# Substitutions in a minibinder designed against Nocardioides CheY

Target, the chemotaxis response regulator CheY from Nocardioides: MTSGQRPDTPRPAGAGGEGTPGPLRVLVADDFEPVRMLAVRMLQKLGYSEIEEAEDGQQAVDALAARRFDLLFLDLSMPKLSGQDVVRWLRSHPDRSDGLSIVVISASAHAERPVLNELGVTHVLPKPFRSQEIADVIKAIYGPA

Starting design, a 92-residue minibinder: MARRKLDRRELKAEVKEFLRLFAEQLEDMPDESPYYDKLLDAFEFLMRLFDSLSGGDDGSEIKRLRFKFEAFFKSHPDLVKELARKRRRRRR

Predicted complex (target, then binder):
């Protein structure tokens, strides 16, 4: 069986069918390797297999420019381009941000609240995190109504 | 594990290395393992320690953070043994 082509008229992205979303293409952007490894591991355990990593903001922008993603886990404090720079880039590139959900990974969500509000980001994952917190945020984005 | 006192930079680097080793071990570990939750708790503790070591802090805080690091390993000898095994493998 081949799945080389999908129909060109997909159902609305991010609105999954009966609760569990279909396969998600995930980008994890965090310059701190242990946290990035942990996030990838937890996503894999939750059944997500289409995961790409970015070690800095430039790698994140390069990936977002080259491919479409459904879900971005984004650290704000990255070298080269910050997570804020990545969000601003996405705002100026709607062809890449359409259908993309952003979850900010934050060590101090209260301290970063003004920045998050300015960026219009509504989903935050505190670090360190457990797999249940990742599952909960994904359910909040894609889960049943 | 008798070592001379680590300065802030050295302690921060050591904590980061343990975080890497723990992430790799969690990657290989079955979900049902009773050790899994203990390892996540240890990871969480070391993350907080790393964040504290990253702040612009004075000398009295480094002494408290070093004490916490040493006390953690004293109370978790099984984790120390496992980390020592992982470090030997990585050195090749």
């Amino acid at each position: 069986m081949t799945s080389g082509q999908r129909p060109d008229t997909p159902r609305p992205a991010g609105a999954g069918g009966e609760g569990t979303p279909g396969p998600l293409r995930v980008l994890v952007a965090d310059d701190f390797e242990p946290v990035r490894m942990l996030a990838v591991r937890m996503l894999q355990k939750l059944g997500y297999s289409e995961i790409e990593e970015a070690e800095d903001g430039q790698q994140a922008v390069d990936a977002l420019a080259a491919r479409r993603f459904d879900l971005l886990f984004l650290d704000l404090s990255m070298p080269k381009l910050s997570g804020q720079d990545v969000v601003r880039w996405l705002r100026s590139h709607p062809d890449r941000s359409d259908g993309l959900s952003i979850v900010v990974i934050s060590a101090s969500a209260h301290a970063e609240r003004p920045v998050l509000n300015e960026l219009g980001v509504t989903h935050v994952l505190p670090k360190p995190f457990r797999s249940q917190e990742i599952a909960d945020v994904i359910k909040a984005i894609y889960g049943p109504a | 594990m008798a070592r001379r006192k680590l300065d802030r930079r050295e302690l921060k680097a050591e904590v980061k290395e343990f975080l890497r080793l723990f992430a790799e071990q969690l990657e290989d570990m079955p979900d049902e393992s009773p050790y899994y939750d203990k390892l996540l708790d240890a990871f969480e503790f070391l993350m907080r320690l790393f964040d504290s070591l990253s702040g612009g802090d004075d000398g009295s805080e480094i002494k408290r953070l070093r004490f916490k690091f040493e006390a953690f390993f004293k109370s978790h000898p099984d984790l120390v043994k496992e980390l020592a095994r992982k470090r030997r493998r990585r050195r090749r």

The site on the target comprised helical residues (Glu33, Pro34, Val35, Met37, Leu38, Arg41, Met42, Lys45 and Ser131) and loop residues (Phe32, Lys127, Pro128, Phe129 and Arg130). The binder faced it with its first two helices and the loop between them. All structures and binding effects described here were computed, not measured in a laboratory.

## p.Leu19Val

Binder Leu19, in helix 1, packed against target Phe32 and Pro34. For p.Leu19Val, predicted binding was far weaker, and the starting design remained the running best. The variant could not be placed reliably on the target, so its contacts offered no explanation.

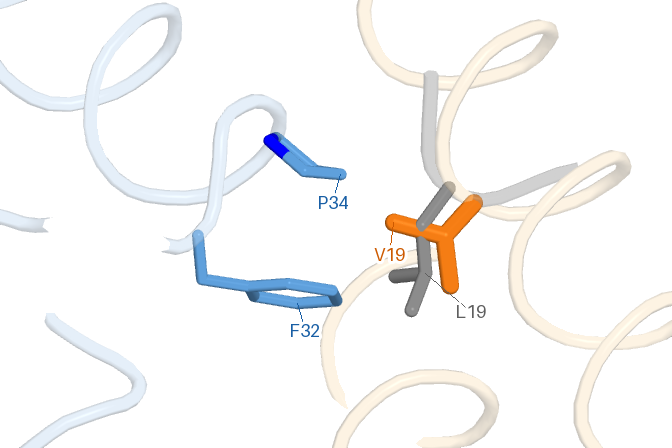
p.Leu19Val overlaid on the starting pose beside Phe32 and Pro34, with the old side chain gray, the new one orange and target residues blue. These views use one predicted model apiece and draw its polar contacts as dashes; the discussion ignores those that don't recur across predictions.

## p.Leu40Phe

Binder Leu40, in helix 2, lay against target Arg130. With p.Leu40Phe included, the binder was predicted to outbind the running best, and the substitution was kept. Phenylalanine retained Arg130 and also reached Pro128 and Phe129, suggesting that a broad aromatic ring covered this target loop more fully.

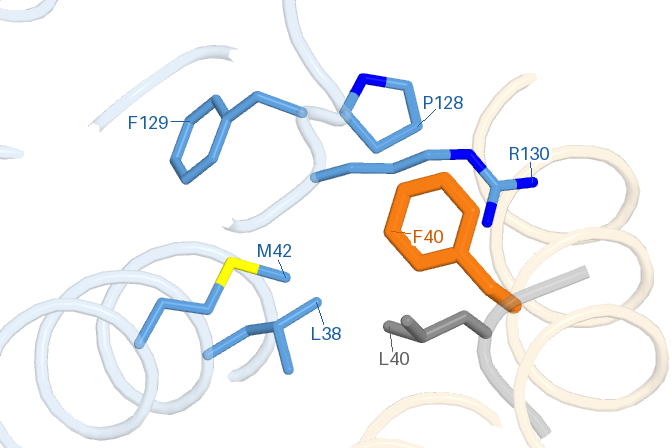
p.Leu40Phe with target Leu38, Met42, Pro128, Phe129 and Arg130.

## p.Glu27Asp, p.Gly56Ala and p.Phe72Val

Binder Glu27, in helix 1, rested against target Arg41, whereas Gly56 (in a loop) and Phe72 (in helix 3) made no lasting target contact. Compared with the running best, this variant showed a gain in predicted affinity, and all three substitutions were carried forward.

Asp27 stayed against Arg41, adding a salt bridge to it and a backbone hydrogen bond to target Lys45. Ala56 and Val72 remained off the interface. The shorter acid may have positioned its charge better, but the gain could not be assigned to any one substitution.

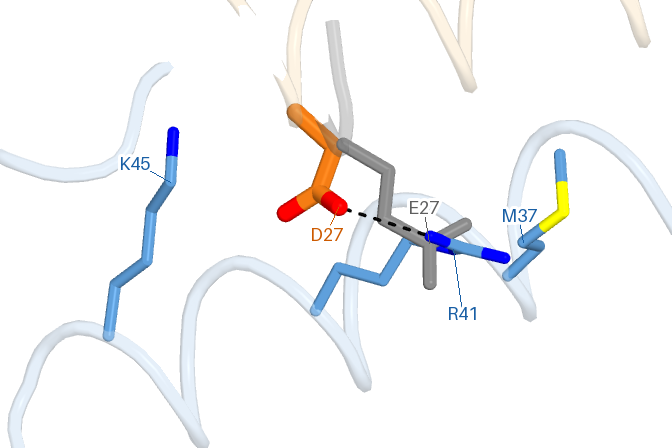
p.Glu27Asp with target Met37, Arg41 and Lys45.

## p.Lys16Phe

Binder Lys16, in helix 1, contacted target Phe32 and Pro34. The predicted effect of p.Lys16Phe was neutral, and it was not adopted. Phenylalanine touched the same residues, while binder Tyr36 gained contact with target Arg130 and binder Phe43 with target Val35. Lysine's aliphatic stem may already have supplied the useful packing.

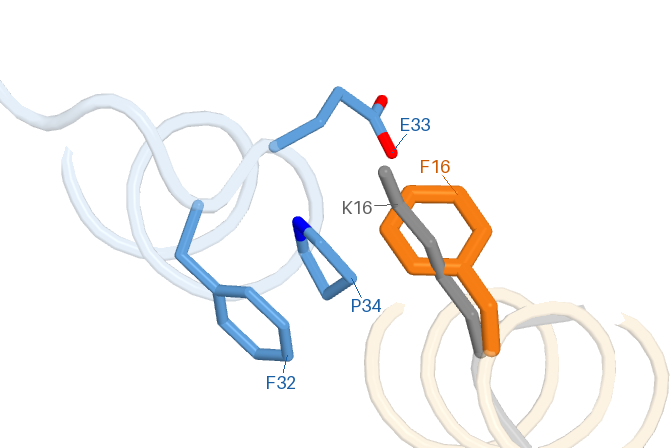
p.Lys16Phe with target Phe32, Glu33 and Pro34.

## p.Met47Leu

Binder Met47, in helix 2, packed against target Val35, Lys127 and Pro128. The substitution p.Met47Leu was a gain for modelled binding and entered the running best. Leucine preserved those contacts and added Phe32. Its branched, less flexible side chain probably fitted this largely nonpolar patch more snugly.

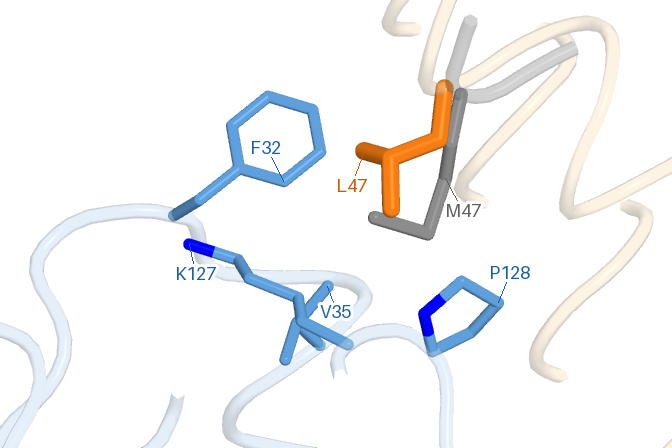
p.Met47Leu with target Phe32, Val35, Lys127 and Pro128.

## p.Asp37Ser

Binder Asp37, in helix 2, formed a salt bridge with target Arg130. Variant p.Asp37Ser was predicted to lower affinity and was discarded. Serine, short and uncharged, only grazed Arg130. Binder Asp41 paired with that arginine instead, and binder Phe43 gained contact with target Val35, but these apparently did not compensate.

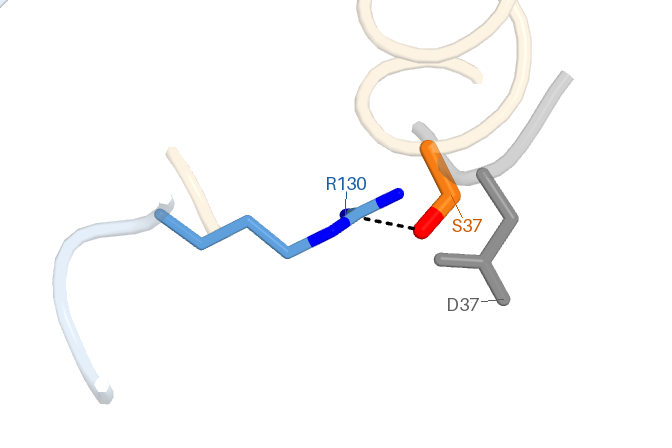
p.Asp37Ser with target Arg130.

## p.Leu19Val in the updated background

Binder Leu19 still lay against target Phe32 and Pro34. For p.Leu19Val in this background, predicted binding held about steady, and leucine was retained. Valine kept both contacts, although binder Leu47 lost touch with target Lys127. The contrast with the earlier large loss suggested that the intervening substitutions had made the interface more tolerant of a smaller side chain here.

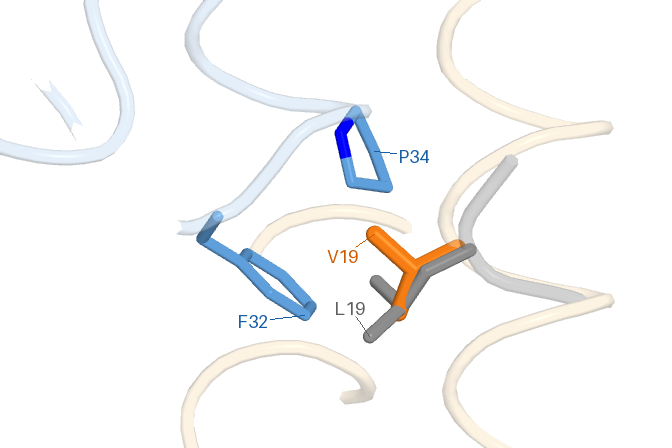
p.Leu19Val with target Phe32 and Pro34.

## p.Phe40Gln

Binder Phe40 covered target Pro128, Phe129 and Arg130. With p.Phe40Gln, the binder was expected to fall far short of the running best, so phenylalanine stayed. Glutamine touched Arg130 and hydrogen-bonded to the Phe129 backbone, but no longer packed against Pro128 or Phe129. Binder Asp27 also lost a salt bridge that it had by then formed with target Lys45. Polar bonding was apparently a poor replacement for the ring's nonpolar coverage.

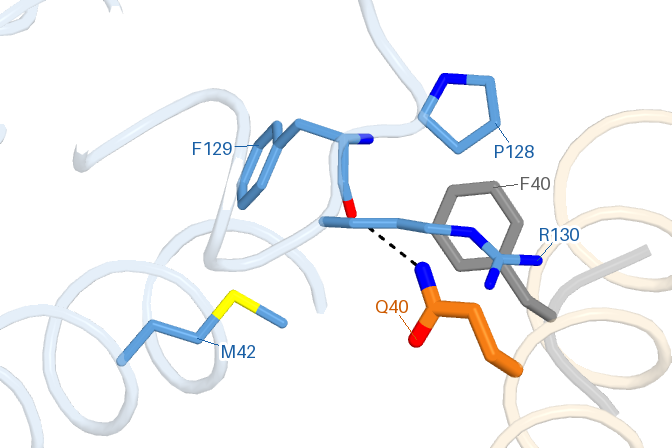
p.Phe40Gln with target Met42, Pro128, Phe129 and Arg130.

## p.Glu44Asp

Binder Glu44, in helix 2, rested on target Pro128. Relative to the running best, p.Glu44Asp showed essentially no change in computed affinity and was not kept. Aspartate also reached Pro128, so this contact did not seem to require the longer acid.

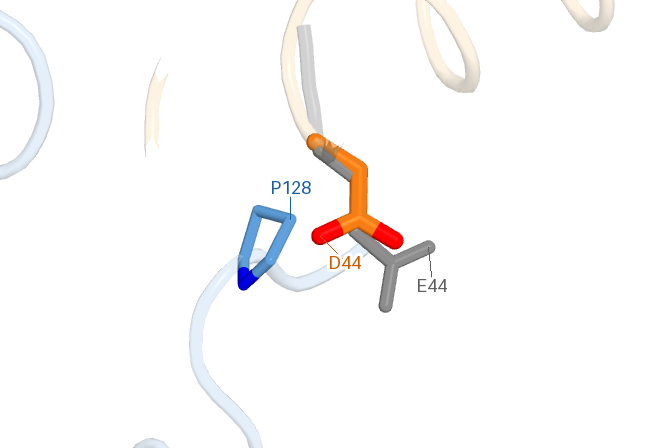
p.Glu44Asp with target Pro128.

## p.Ala23Leu

Binder Ala23, in helix 1, touched target Pro34. The predicted outcome of p.Ala23Leu was much worse, and it was rejected. Leucine contacted Met37 and Leu38 instead of Pro34. Binder Leu26 lost contact with Leu38, and binder Asp27 lost its salt bridge and backbone hydrogen bond to target Lys45, although binder Asp31 gained a salt bridge there. Leucine was probably too long for the space and displaced its neighbours.

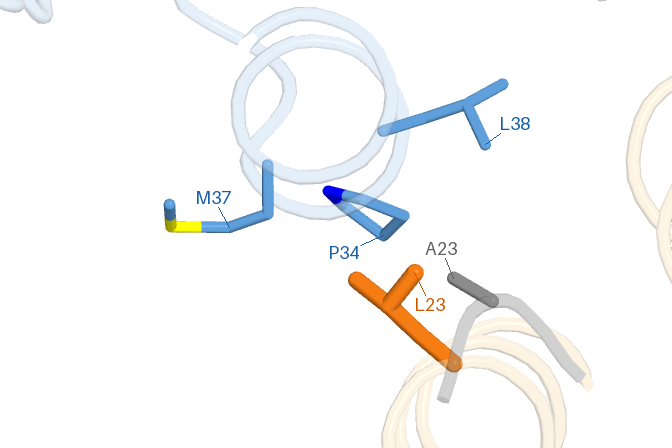
p.Ala23Leu with target Pro34, Met37 and Leu38.

## p.Ala23Val

Binder Ala23, with its contact to target Pro34, was next replaced by valine. The substitution p.Ala23Val favored predicted binding and joined the running best. Valine kept Pro34 while adding Met37 and Leu38, and binder Arg20 also reached Met37. Target Lys45 gained a backbone hydrogen bond with binder Met29 and a salt bridge with binder Asp31.

As with leucine, the Leu26–Leu38 contact and the Asp27–Lys45 salt bridge disappeared, so those losses alone could not explain leucine's result. Valine seemed compact enough to fill the space while preserving Asp27's backbone hydrogen bond.

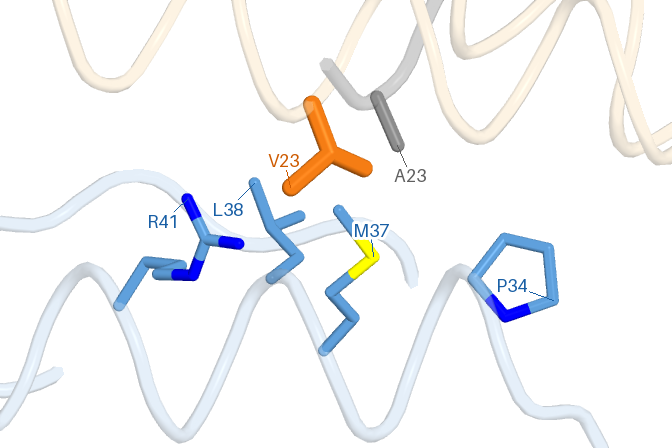
p.Ala23Val with target Pro34, Met37, Leu38 and Arg41.

## p.Asp28Asn

Binder Asp28, in helix 1, had no persistent target contact. Variant p.Asp28Asn was predicted to leave affinity about the same and was not carried forward. Asparagine likewise stayed clear of the target, which probably made the charge unimportant here.

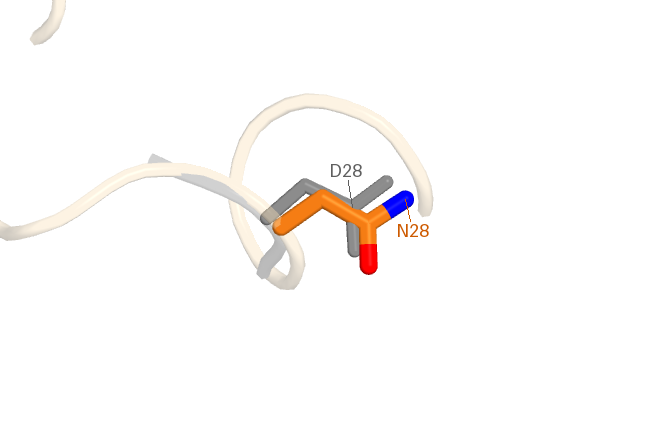
p.Asp28Asn, with no target residue near enough to be drawn.

## p.Asp27Gln

Binder Asp27 packed against target Arg41, formed a salt bridge with it and made a backbone hydrogen bond to target Lys45. For p.Asp27Gln, modelled binding was weaker, and aspartate was retained. Glutamine still touched Arg41, but a hydrogen bond replaced the salt bridge, and the link to Lys45 vanished. Either the lost charge or the added length could have been responsible.

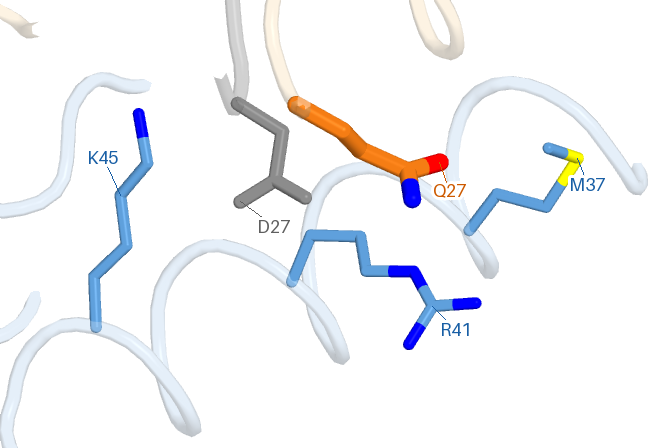
p.Asp27Gln with target Met37, Arg41 and Lys45.

## p.Asp31Asn

Binder Asp31, in the connecting loop, formed a salt bridge with target Lys45 and a hydrogen bond with target Ser131. With p.Asp31Asn, the binder was predicted to track the running best closely, and the substitution was set aside. Asparagine kept only the Ser131 bond, while binder Asp41 gained a salt bridge with target Arg130. The Lys45 pairing was perhaps dispensable, or offset by the new one.

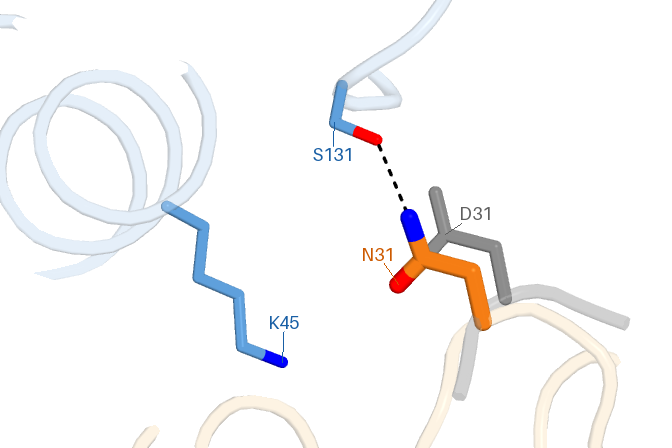
p.Asp31Asn with target Lys45 and Ser131.

## p.Asp27Asn

Binder Asp27, which engaged target Arg41 and Lys45, was replaced by an amide of similar size. Compared with the running best, p.Asp27Asn showed a loss of predicted affinity and was dropped. Asparagine maintained the Arg41 packing and the backbone hydrogen bond to Lys45, but not the salt bridge. Binder Met29 lost its bond to Lys45, and binder Asp41 paired with target Arg130. Together, the two amide variants implied that negative charge mattered here.

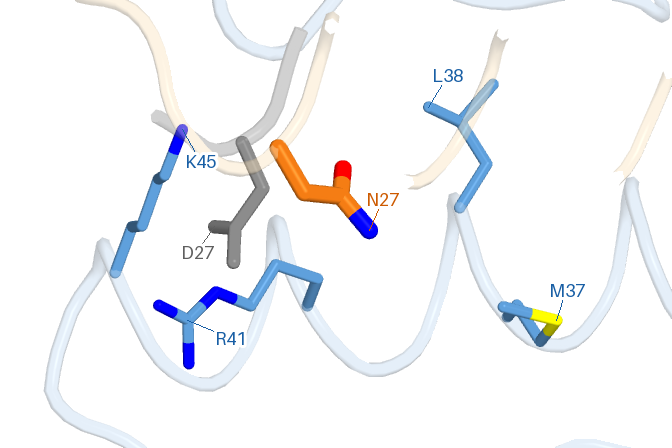
p.Asp27Asn with target Met37, Leu38, Arg41 and Lys45.

## p.Leu19Gln

Binder Leu19 packed against target Phe32 and Pro34. The predicted result of p.Leu19Gln was worse, and leucine stayed. Glutamine touched the same residues, so the contacts alone did not explain the loss. Placing a polar amide against these nonpolar rings was probably unfavorable.

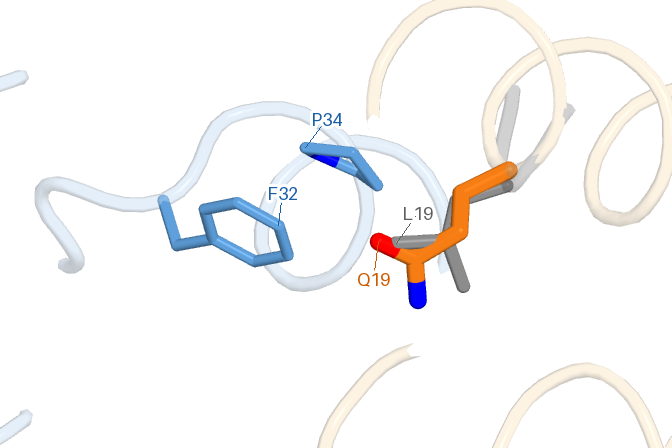
p.Leu19Gln with target Phe32 and Pro34.

## Final design

The best design overall carried p.Ala23Val, p.Glu27Asp, p.Leu40Phe, p.Met47Leu, p.Gly56Ala and p.Phe72Val. It was predicted to bind far better than the starting design, with a confidently modelled interface.

Final sequence: MARRKLDRRELKAEVKEFLRLFVEQLDDMPDESPYYDKLFDAFEFLLRLFDSLSGADDGSEIKRLRFKFEAVFKSHPDLVKELARKRRRRRR

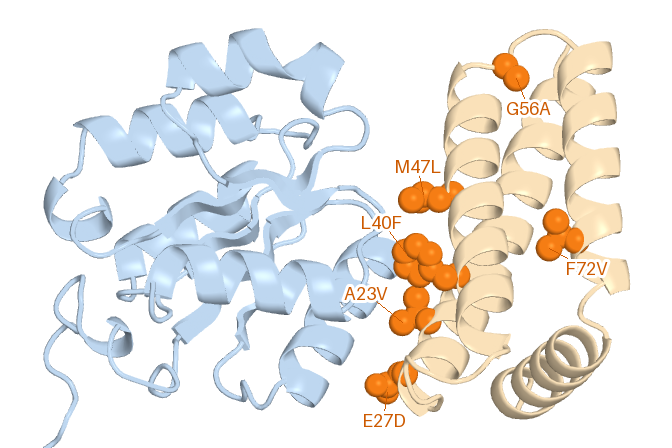
The final complex, with the target pale blue, the binder pale orange and side chains that differ from the start as orange spheres.

## What this target wants from a binder

The predictions favored well-fitted nonpolar side chains: an aromatic ring at binder position 40 over target Pro128 to Arg130, leucine at 47 against Phe32, Val35, Lys127 and Pro128, and compact valine at 23 against Pro34, Met37 and Leu38. Leucine was the safest choice at 19, beside Phe32 and Pro34, where tolerance of valine depended on the background. Aspartates at binder positions 27 and 37 were favored as partners for target Arg41 and Arg130, respectively.

Binder Arg20, paired with target Glu33, and the packing residues Phe43 and Phe50 also contributed contacts but were not varied. Positions 16, 28, 31 and 44 tolerated the substitutions tried. The predictions argued against polar glutamine at 19 or 40, a side chain as long as leucine at 23, and removal of the negative charge at 27 or 37.